Mutating a nanobody against an EsaB/YukD family protein

The target is an EsaB/YukD family protein from Eubacteriales, and the sequence used here may be a single domain of it. Its site is a surface where strands lie beside a helix. The binder is a nanobody (VHH) of 120 residues. Structures are computed, and so is every verdict on whether a mutation helps, harms or leaves binding alone; nothing is measured.

Target sequence: MMIVKVIFAEMNHAYDFKVDETQKVKQVATEMAEMIAEKEHLNLSKDPGMFLLCQQNRQSVFLPESTLADNQVSYGDTLFLV

Starting nanobody: QVQLQESGGGLVQPGGSLRLSCTASESRLSDGDMGWYRQISGKERELVARISRRDGSTDYSDSVKGRFTITRDNTKNTVYLQMNSLKRGDTAVYYCNAEVEGPYFTLLIWGQGTQVTVSS

Predicted structure:
């Protein structure tokens, strides 16, 4: 388990998550979008399964079938949910 | 918007006591674990105490064990931290934390923090 900061680009707000770094990126992104939408009482711009994760530098999007560990995400890293 | 509201901080002499409280603004936050973290100036935020909603079990950092007690009133969506035998090393900003559990991970909700200063 690790803590990461996730910036939800639609709101430009950051959220802290405790995550299992061995979970698939697709599942992580989907669940984060759903939990943020529920917390904020907002309607998502698209299907939760359509959200993607990337590092803060935004150079590339994580492959949906990879894990956070595969993308070398470390404790305390900042990710973008787009 | 979901928010945590903290109170009870302040200035106290060594050996004194304070009681912090934290109330969640929406009832959904009362379903997860809640707790307190602190940030001592120049250090990383660290766990102080946490209480499980599921079975009421508690977890304390070694530095506060026997001196601090966390309790939860689920009917008021509130947690309390009773801090006894305060030492100068307990001076910090104390942050309430609530967990919103998902199937695979946990969203962390933080309060704005309340200052506790232990000084003679």

Residues are numbered sequentially along each chain, without an antibody numbering scheme. On the target, the site takes in the strand residues Ile3 and Tyr15 to Val19, the helical residues Gln27, Val28, Glu31, Met35, Glu38 and Lys39, and the loop residues Met1, Asp20, Gln23 and His41. Mutations are always in the binder, and each trial is made from and compared with the template, the best design so far. The initial template is the starting nanobody, which cannot be placed on the target with confidence.

Trial 1 combines p.Arg28Tyr in CDR1 with p.Leu108Lys in CDR3. Neither original residue has contacts that can be assigned. The variant ranks worse. It has no reliable placement either, so contacts offer no explanation, and the loss of a charge in one loop cannot be separated from the gain of a charge in the other.

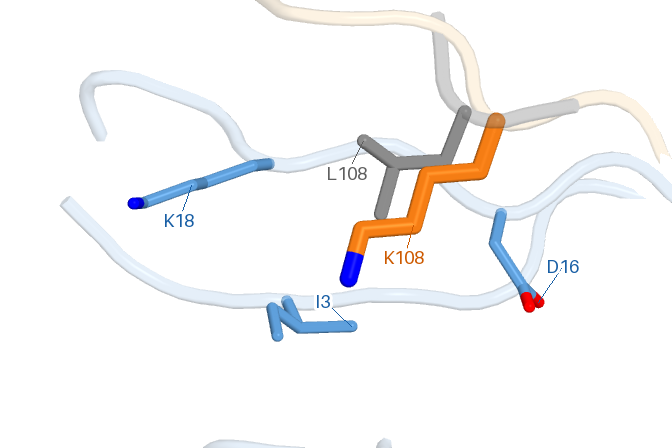
Close-up of p.Leu108Lys with target Ile3, Asp16 and Lys18, showing the old side chain in gray, the new one in orange and the target's residues in blue. Throughout, dashed lines are the polar contacts of just the one model drawn; only those that persist from model to model count as bonds in the text.

Trial 2 makes p.Leu108Tyr alone, at a CDR3 leucine with no known partner. The predicted effect is negative, and the complex stays uncertain. With only one mutation, the cost belongs to position 108, which may suit a compact aliphatic side chain better than a large ring with a polar tip.

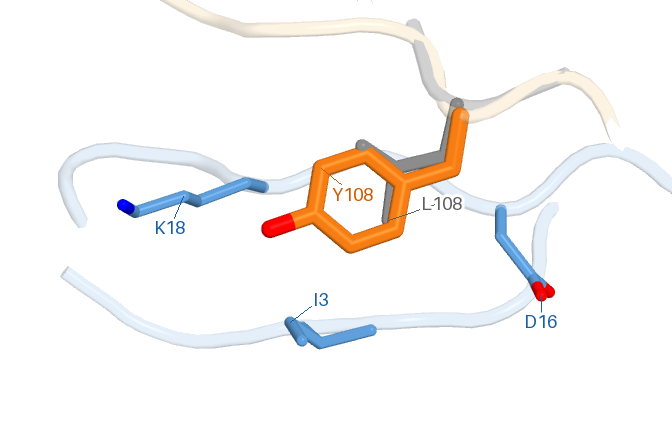
Position 108 with p.Leu108Tyr, shown alongside target Ile3, Asp16 and Lys18.

Trial 3 pairs p.Glu99Ser with p.Tyr104Lys, both at CDR3 residues whose contacts are unresolved. The ranking is about the same, so the template stays. Removing an acid and adding a base makes the loop more positive, but this produces no dependable binding geometry.

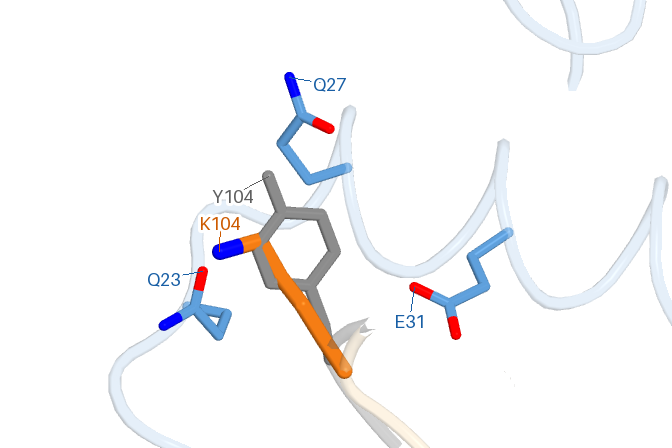
The p.Tyr104Lys mutation with target Gln23, Gln27 and Glu31.

Trial 4 is p.Tyr104Phe, which keeps the ring of this unplaced CDR3 tyrosine and removes its hydroxyl. Predicted binding is essentially unchanged. The variant is also unplaced, so the tie says little about what the hydroxyl might do in a settled interface.

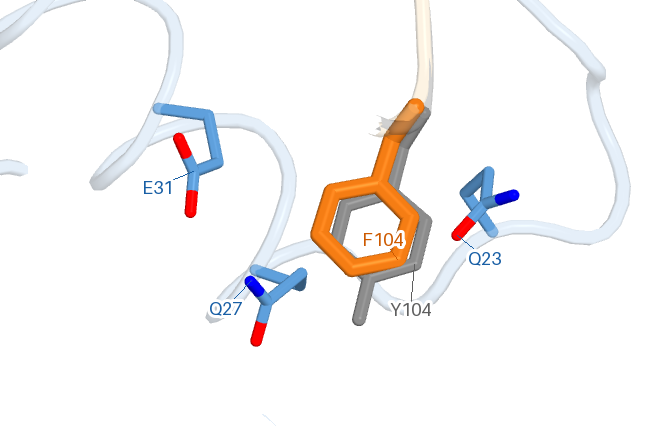
A view of p.Tyr104Phe with target Gln23, Gln27 and Glu31.

Trial 5 changes adjacent CDR3 leucines through p.Leu107Lys and p.Leu108Gln. Neither has an established contact in the template. This design is expected to be a weaker binder. No credible complex emerges; making a hydrophobic stretch polar may remove surface useful for docking, though the share of each mutation is unknown.

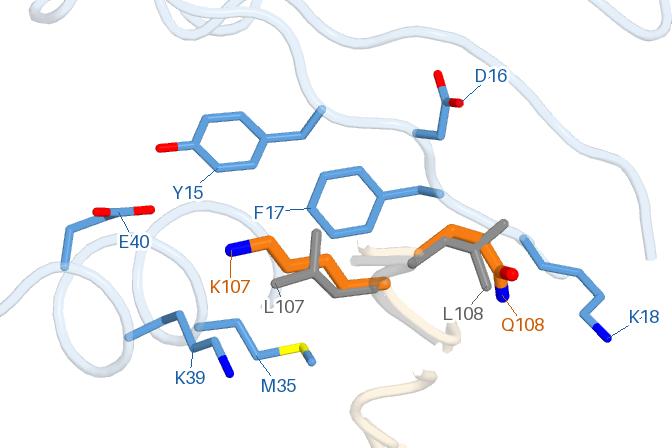
Mutations p.Leu107Lys and p.Leu108Gln with target residues including Tyr15, Asp16, Phe17, Lys18, Met35 and Lys39.

Trial 6 introduces p.Glu26Asp in CDR1 and p.Pro103Glu in CDR3, again at residues without defined partners. The design ranks about level with the template. Shortening an acidic side chain and replacing a rigid proline with another acid leaves the nanobody's position as uncertain as before.

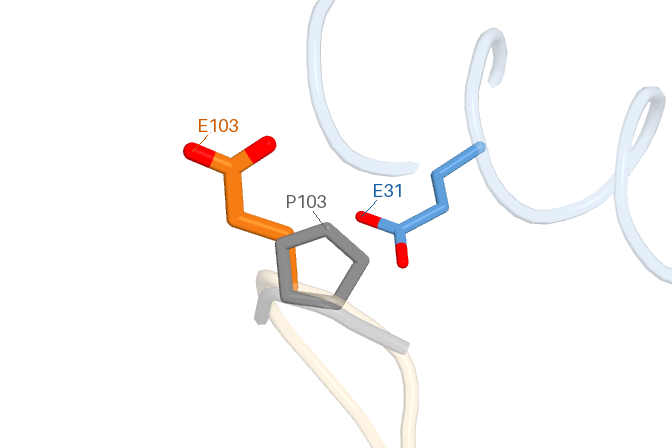
Close-up of p.Pro103Glu with target Glu31.

Trial 7 tests p.Leu107Tyr with p.Leu108Arg, at the CDR3 leucines whose contacts remain undetermined. The variant is inferior by the score and has no trustworthy pose. Lysine, tyrosine, glutamine and arginine at position 108 have now all appeared in poorer designs, which suggests a preference for leucine over more polar residues. Position 107 has changed only together with 108, so its own role is unclear.

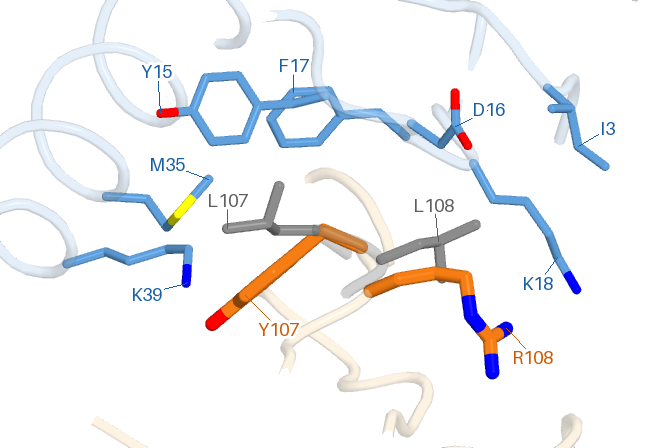
Mutations p.Leu107Tyr and p.Leu108Arg with target Ile3, Tyr15 to Lys18, Met35 and Lys39.

Trial 8, p.Glu101Leu, replaces a CDR3 acid that has no assignable contact. The predicted effect is about neutral. The new leucine just grazes target Met35, a chemically suitable partner, but the contact seems too slight to matter. The mutation is not kept.

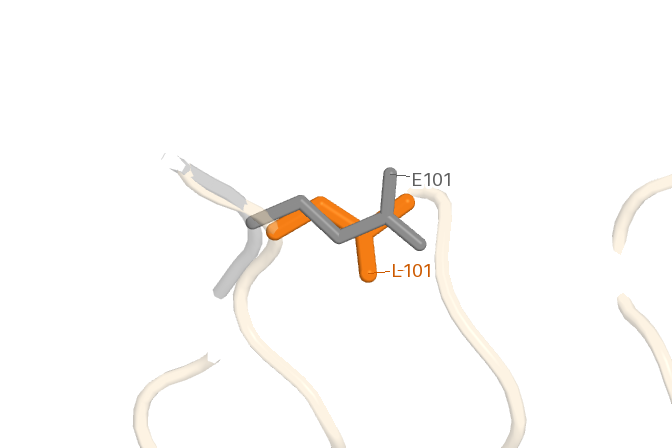
Close-up of p.Glu101Leu, with no target residue near enough to be drawn.

Trial 9 reverses a CDR1 charge with p.Glu26Arg, where the glutamate has no known interaction. The ranking hardly moves, and the placement remains unresolved. Neither aspartate nor arginine here has come with a clear change, so this charge appears unimportant in the present template.

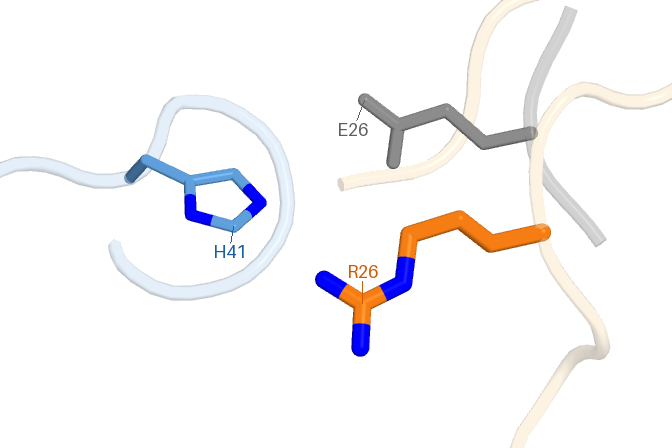
The p.Glu26Arg mutation with target His41.

Trial 10 is p.Pro103Ala, at a CDR3 proline with no identified partner. The modelled interaction stays much as it was. Alanine frees the backbone and supplies the amide hydrogen that proline lacks, but that is not enough to settle this nanobody on the target.

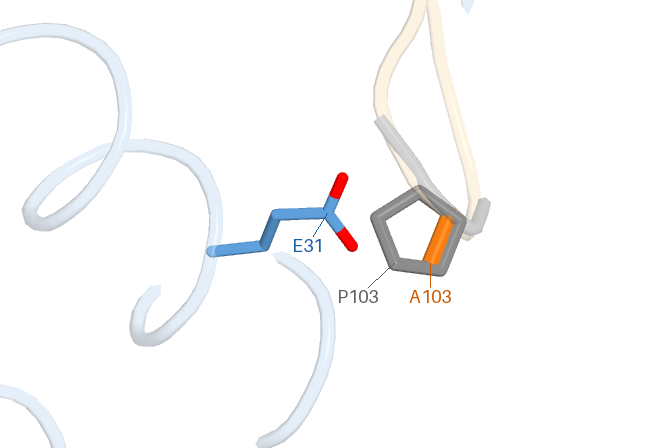
A view of p.Pro103Ala with target Glu31.

Trial 11 makes p.Thr106Ile in CDR3, where the threonine's contacts are likewise undefined. The design ranks far better and becomes the template. There is now a definite pose, in which Ile106 rests against target Met1 and Lys18 and forms a hydrogen bond between its own backbone and that of Lys18. Threonine and isoleucine both branch at the beta carbon and favor an extended backbone, but isoleucine offers more hydrocarbon and no hydroxyl. It probably fits better against methionine and the aliphatic stem of lysine, helping to hold CDR3 along the target strand.

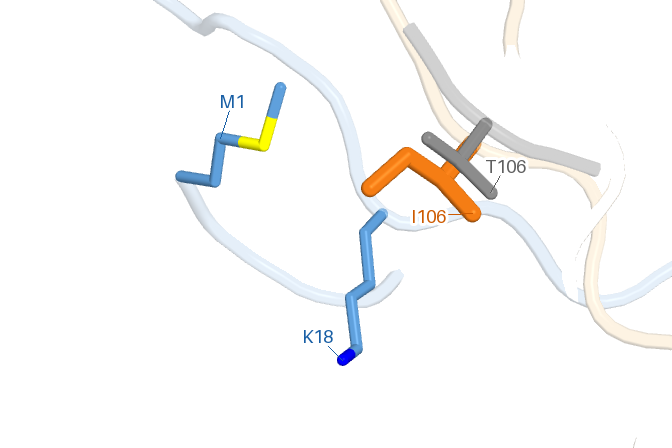
Close-up of p.Thr106Ile with target Met1 and Lys18.

Trial 12 combines p.Leu29Tyr in CDR1 with p.Phe105Gly in CDR3. Leu29 has no persistent contact, while Phe105 lies against target Phe17, Val19, Glu31, Met32 and Met35. The modelled interaction gets stronger, and both mutations pass into the template. Tyr29 only brushes target Lys39. Gly105 gives up the ring's packing and hydrogen bonds to target Glu31 through its backbone. Binder Tyr104 also gains a backbone hydrogen bond to Glu31, while losing one to the backbone of target Asp20. Glycine may let the loop turn its backbone toward the helix acid, outweighing the lost hydrophobic contact, but neither mutation is tested alone and the credit stays with the pair.

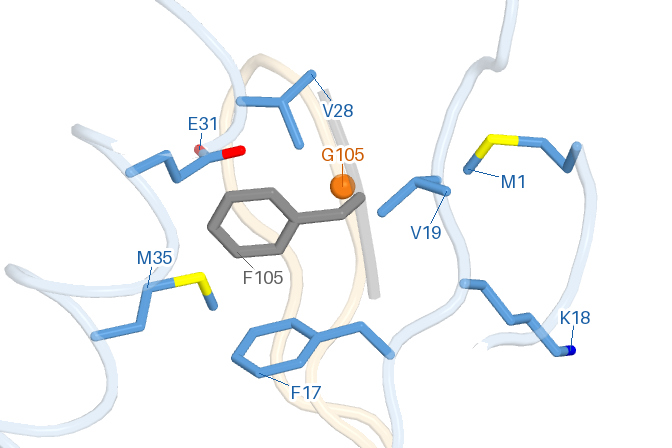
The p.Phe105Gly mutation with target residues including Phe17, Val19, Glu31 and Met35.

Trial 13 joins p.Arg28Ile in CDR1 to p.Tyr104Trp in CDR3. Binder Arg28 makes light contact with target Glu38, Lys39 and His41. Tyr104 sits against target Gln23, Gln27 and Glu31, with its backbone bonded to Glu31. The predicted effect is negative. Ile28 keeps no steady contact, and although Trp104 touches the same residues as the tyrosine, the backbone hydrogen bonds to Glu31 from positions 104 and 105 are gone. The larger ring may displace the loop, and isoleucine is a poor match for the charged end of the helix. Either could account for the decline.

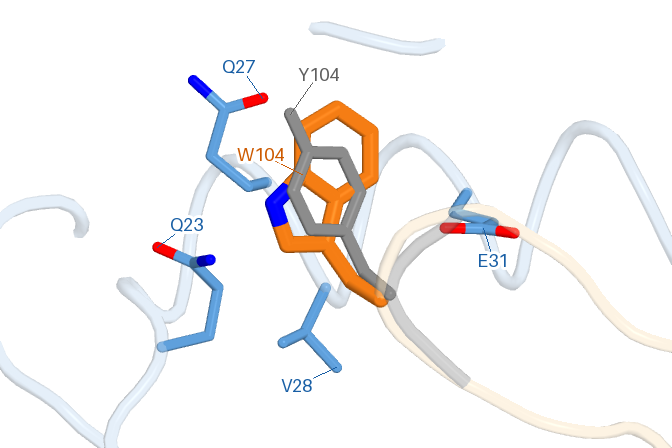
Close-up of p.Tyr104Trp with target Gln23, Gln27, Val28 and Glu31.

Trial 14 makes p.Gly105Arg and p.Leu107Ile in CDR3. The glycine's backbone bonds to target Glu31, and the leucine nestles against target Tyr15, Phe17, Met35 and Lys39. The variant ranks far worse and can no longer be placed with confidence. Position 105 has accommodated a phenylalanine, so size alone is an incomplete explanation. Arginine may bring a charge into largely hydrophobic surroundings while disturbing the turn, and the different branching of isoleucine may spoil the fit at 107. The two effects cannot be separated.

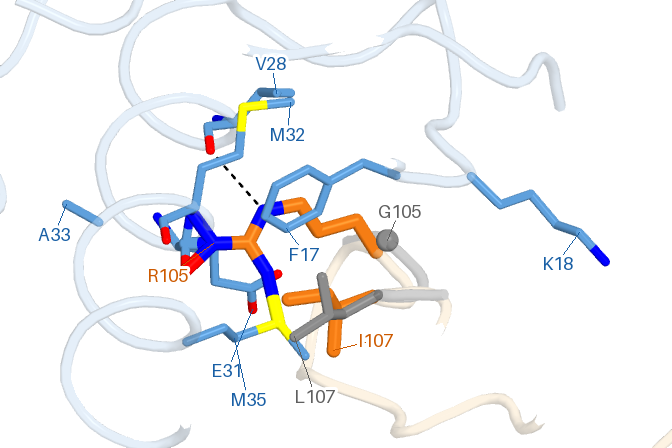
Mutations p.Gly105Arg and p.Leu107Ile with target residues including Phe17, Lys18, Glu31, Met32 and Met35.

Trial 15 is p.Ile106Leu. The CDR3 isoleucine touches target Met1 and Lys18 and pairs with the Lys18 backbone. The leucine variant is expected to be a weaker binder. It retains all of these contacts, so they do not explain the difference. One reading that fits all three residues tried here is that the position benefits from both hydrophobicity and beta branching: leucine offers the first, threonine the second, and isoleucine both.

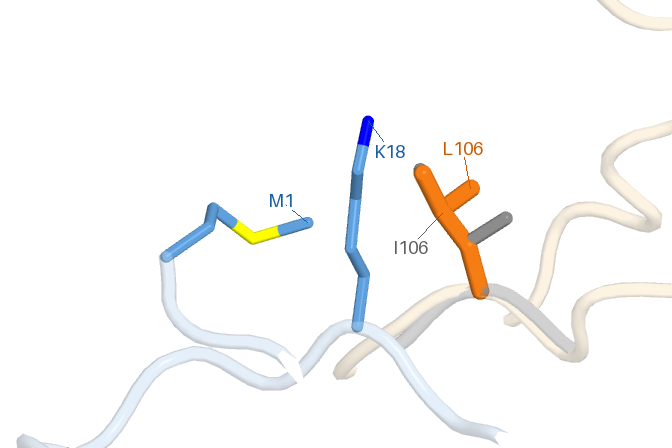
A view of p.Ile106Leu with target Met1 and Lys18.

Trial 16 introduces p.Pro103Arg, at a CDR3 proline that only skims target Glu31. The design is superior by the score and becomes the template. Arg103 hydrogen bonds to Glu31 through its backbone, joining Tyr104 and Gly105. The likely gain is the amide hydrogen that proline cannot provide, perhaps helped by a positive charge near the acid, though no salt bridge appears. Alanine and glutamate also supply that hydrogen and made no clear difference, but they were tried before the loop had a settled position, so it is unknown whether arginine itself is needed.

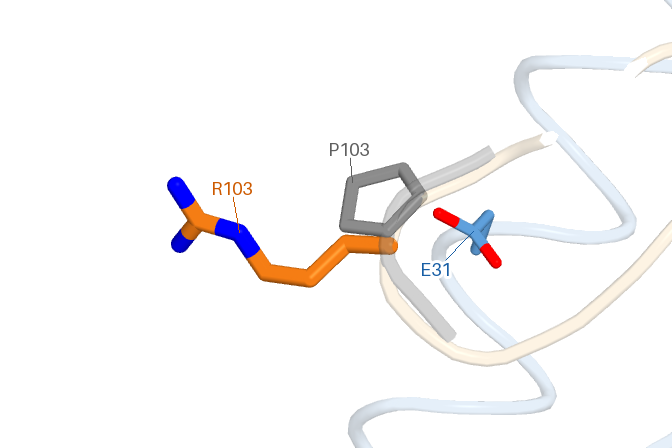
Close-up of p.Pro103Arg with target Glu31.

The best design overall comes from trial 16 and carries p.Leu29Tyr, p.Pro103Arg, p.Phe105Gly and p.Thr106Ile. It ranks far better than the starting nanobody, and its predicted interface is moderately confident.

Final nanobody: QVQLQESGGGLVQPGGSLRLSCTASESRYSDGDMGWYRQISGKERELVARISRRDGSTDYSDSVKGRFTITRDNTKNTVYLQMNSLKRGDTAVYYCNAEVEGRYGILLIWGQGTQVTVSS

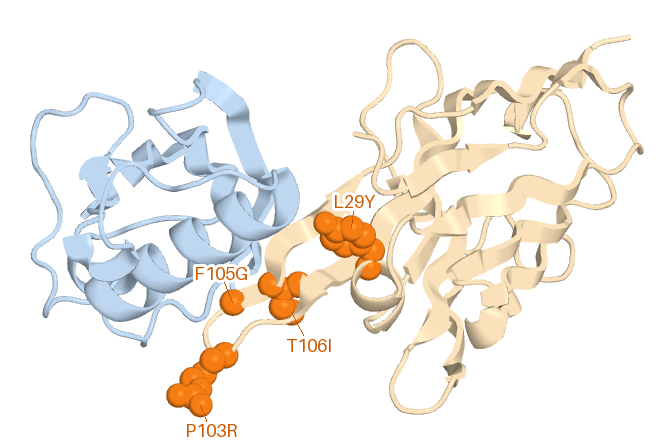
The whole final complex, with the target in pale blue, the binder in pale orange and the side chains that differ from the start as orange spheres.

The predictions favor a CDR3 that runs along the target's strand with hydrophobic side chains on both sides. Binder Ile106 and Leu108 pair with the backbones of target Lys18 and Asp16, and between them cover Met1, Ile3, Asp16 and Lys18. Binder Leu107 faces Tyr15, Phe17, Met35 and Lys39, between strand and helix. Isoleucine is preferred to threonine or leucine at 106, and leucine is the best supported choice at 107 and 108.

At the helix, the predictions favor a turn that offers target Glu31 backbone hydrogen bonds from binder positions 103 to 105. The best version has arginine in place of proline at 103, glycine at 105, and a tyrosine at 104 that lies against target Gln23, Gln27 and Glu31 and hydrogen bonds to Gln27.

Further modelled contacts surround this core, although no trial isolates their value. Binder Arg28 forms a salt bridge with target Glu38, and binder Glu99 forms one with target Lys18. Binder Val100 and Ile109 touch target Met35 and Lys39, respectively, while the framework residues Gln3 and Trp110 hydrogen bond to target Lys39 and Asp16.

The predictions argue against polar, charged or tyrosine replacements in the 107 and 108 pair, against combining Arg105 with Ile107, and against combining Ile28 with Trp104. On this target they favor well-shaped aliphatic side chains along the strand and a loop backbone free to reach Glu31.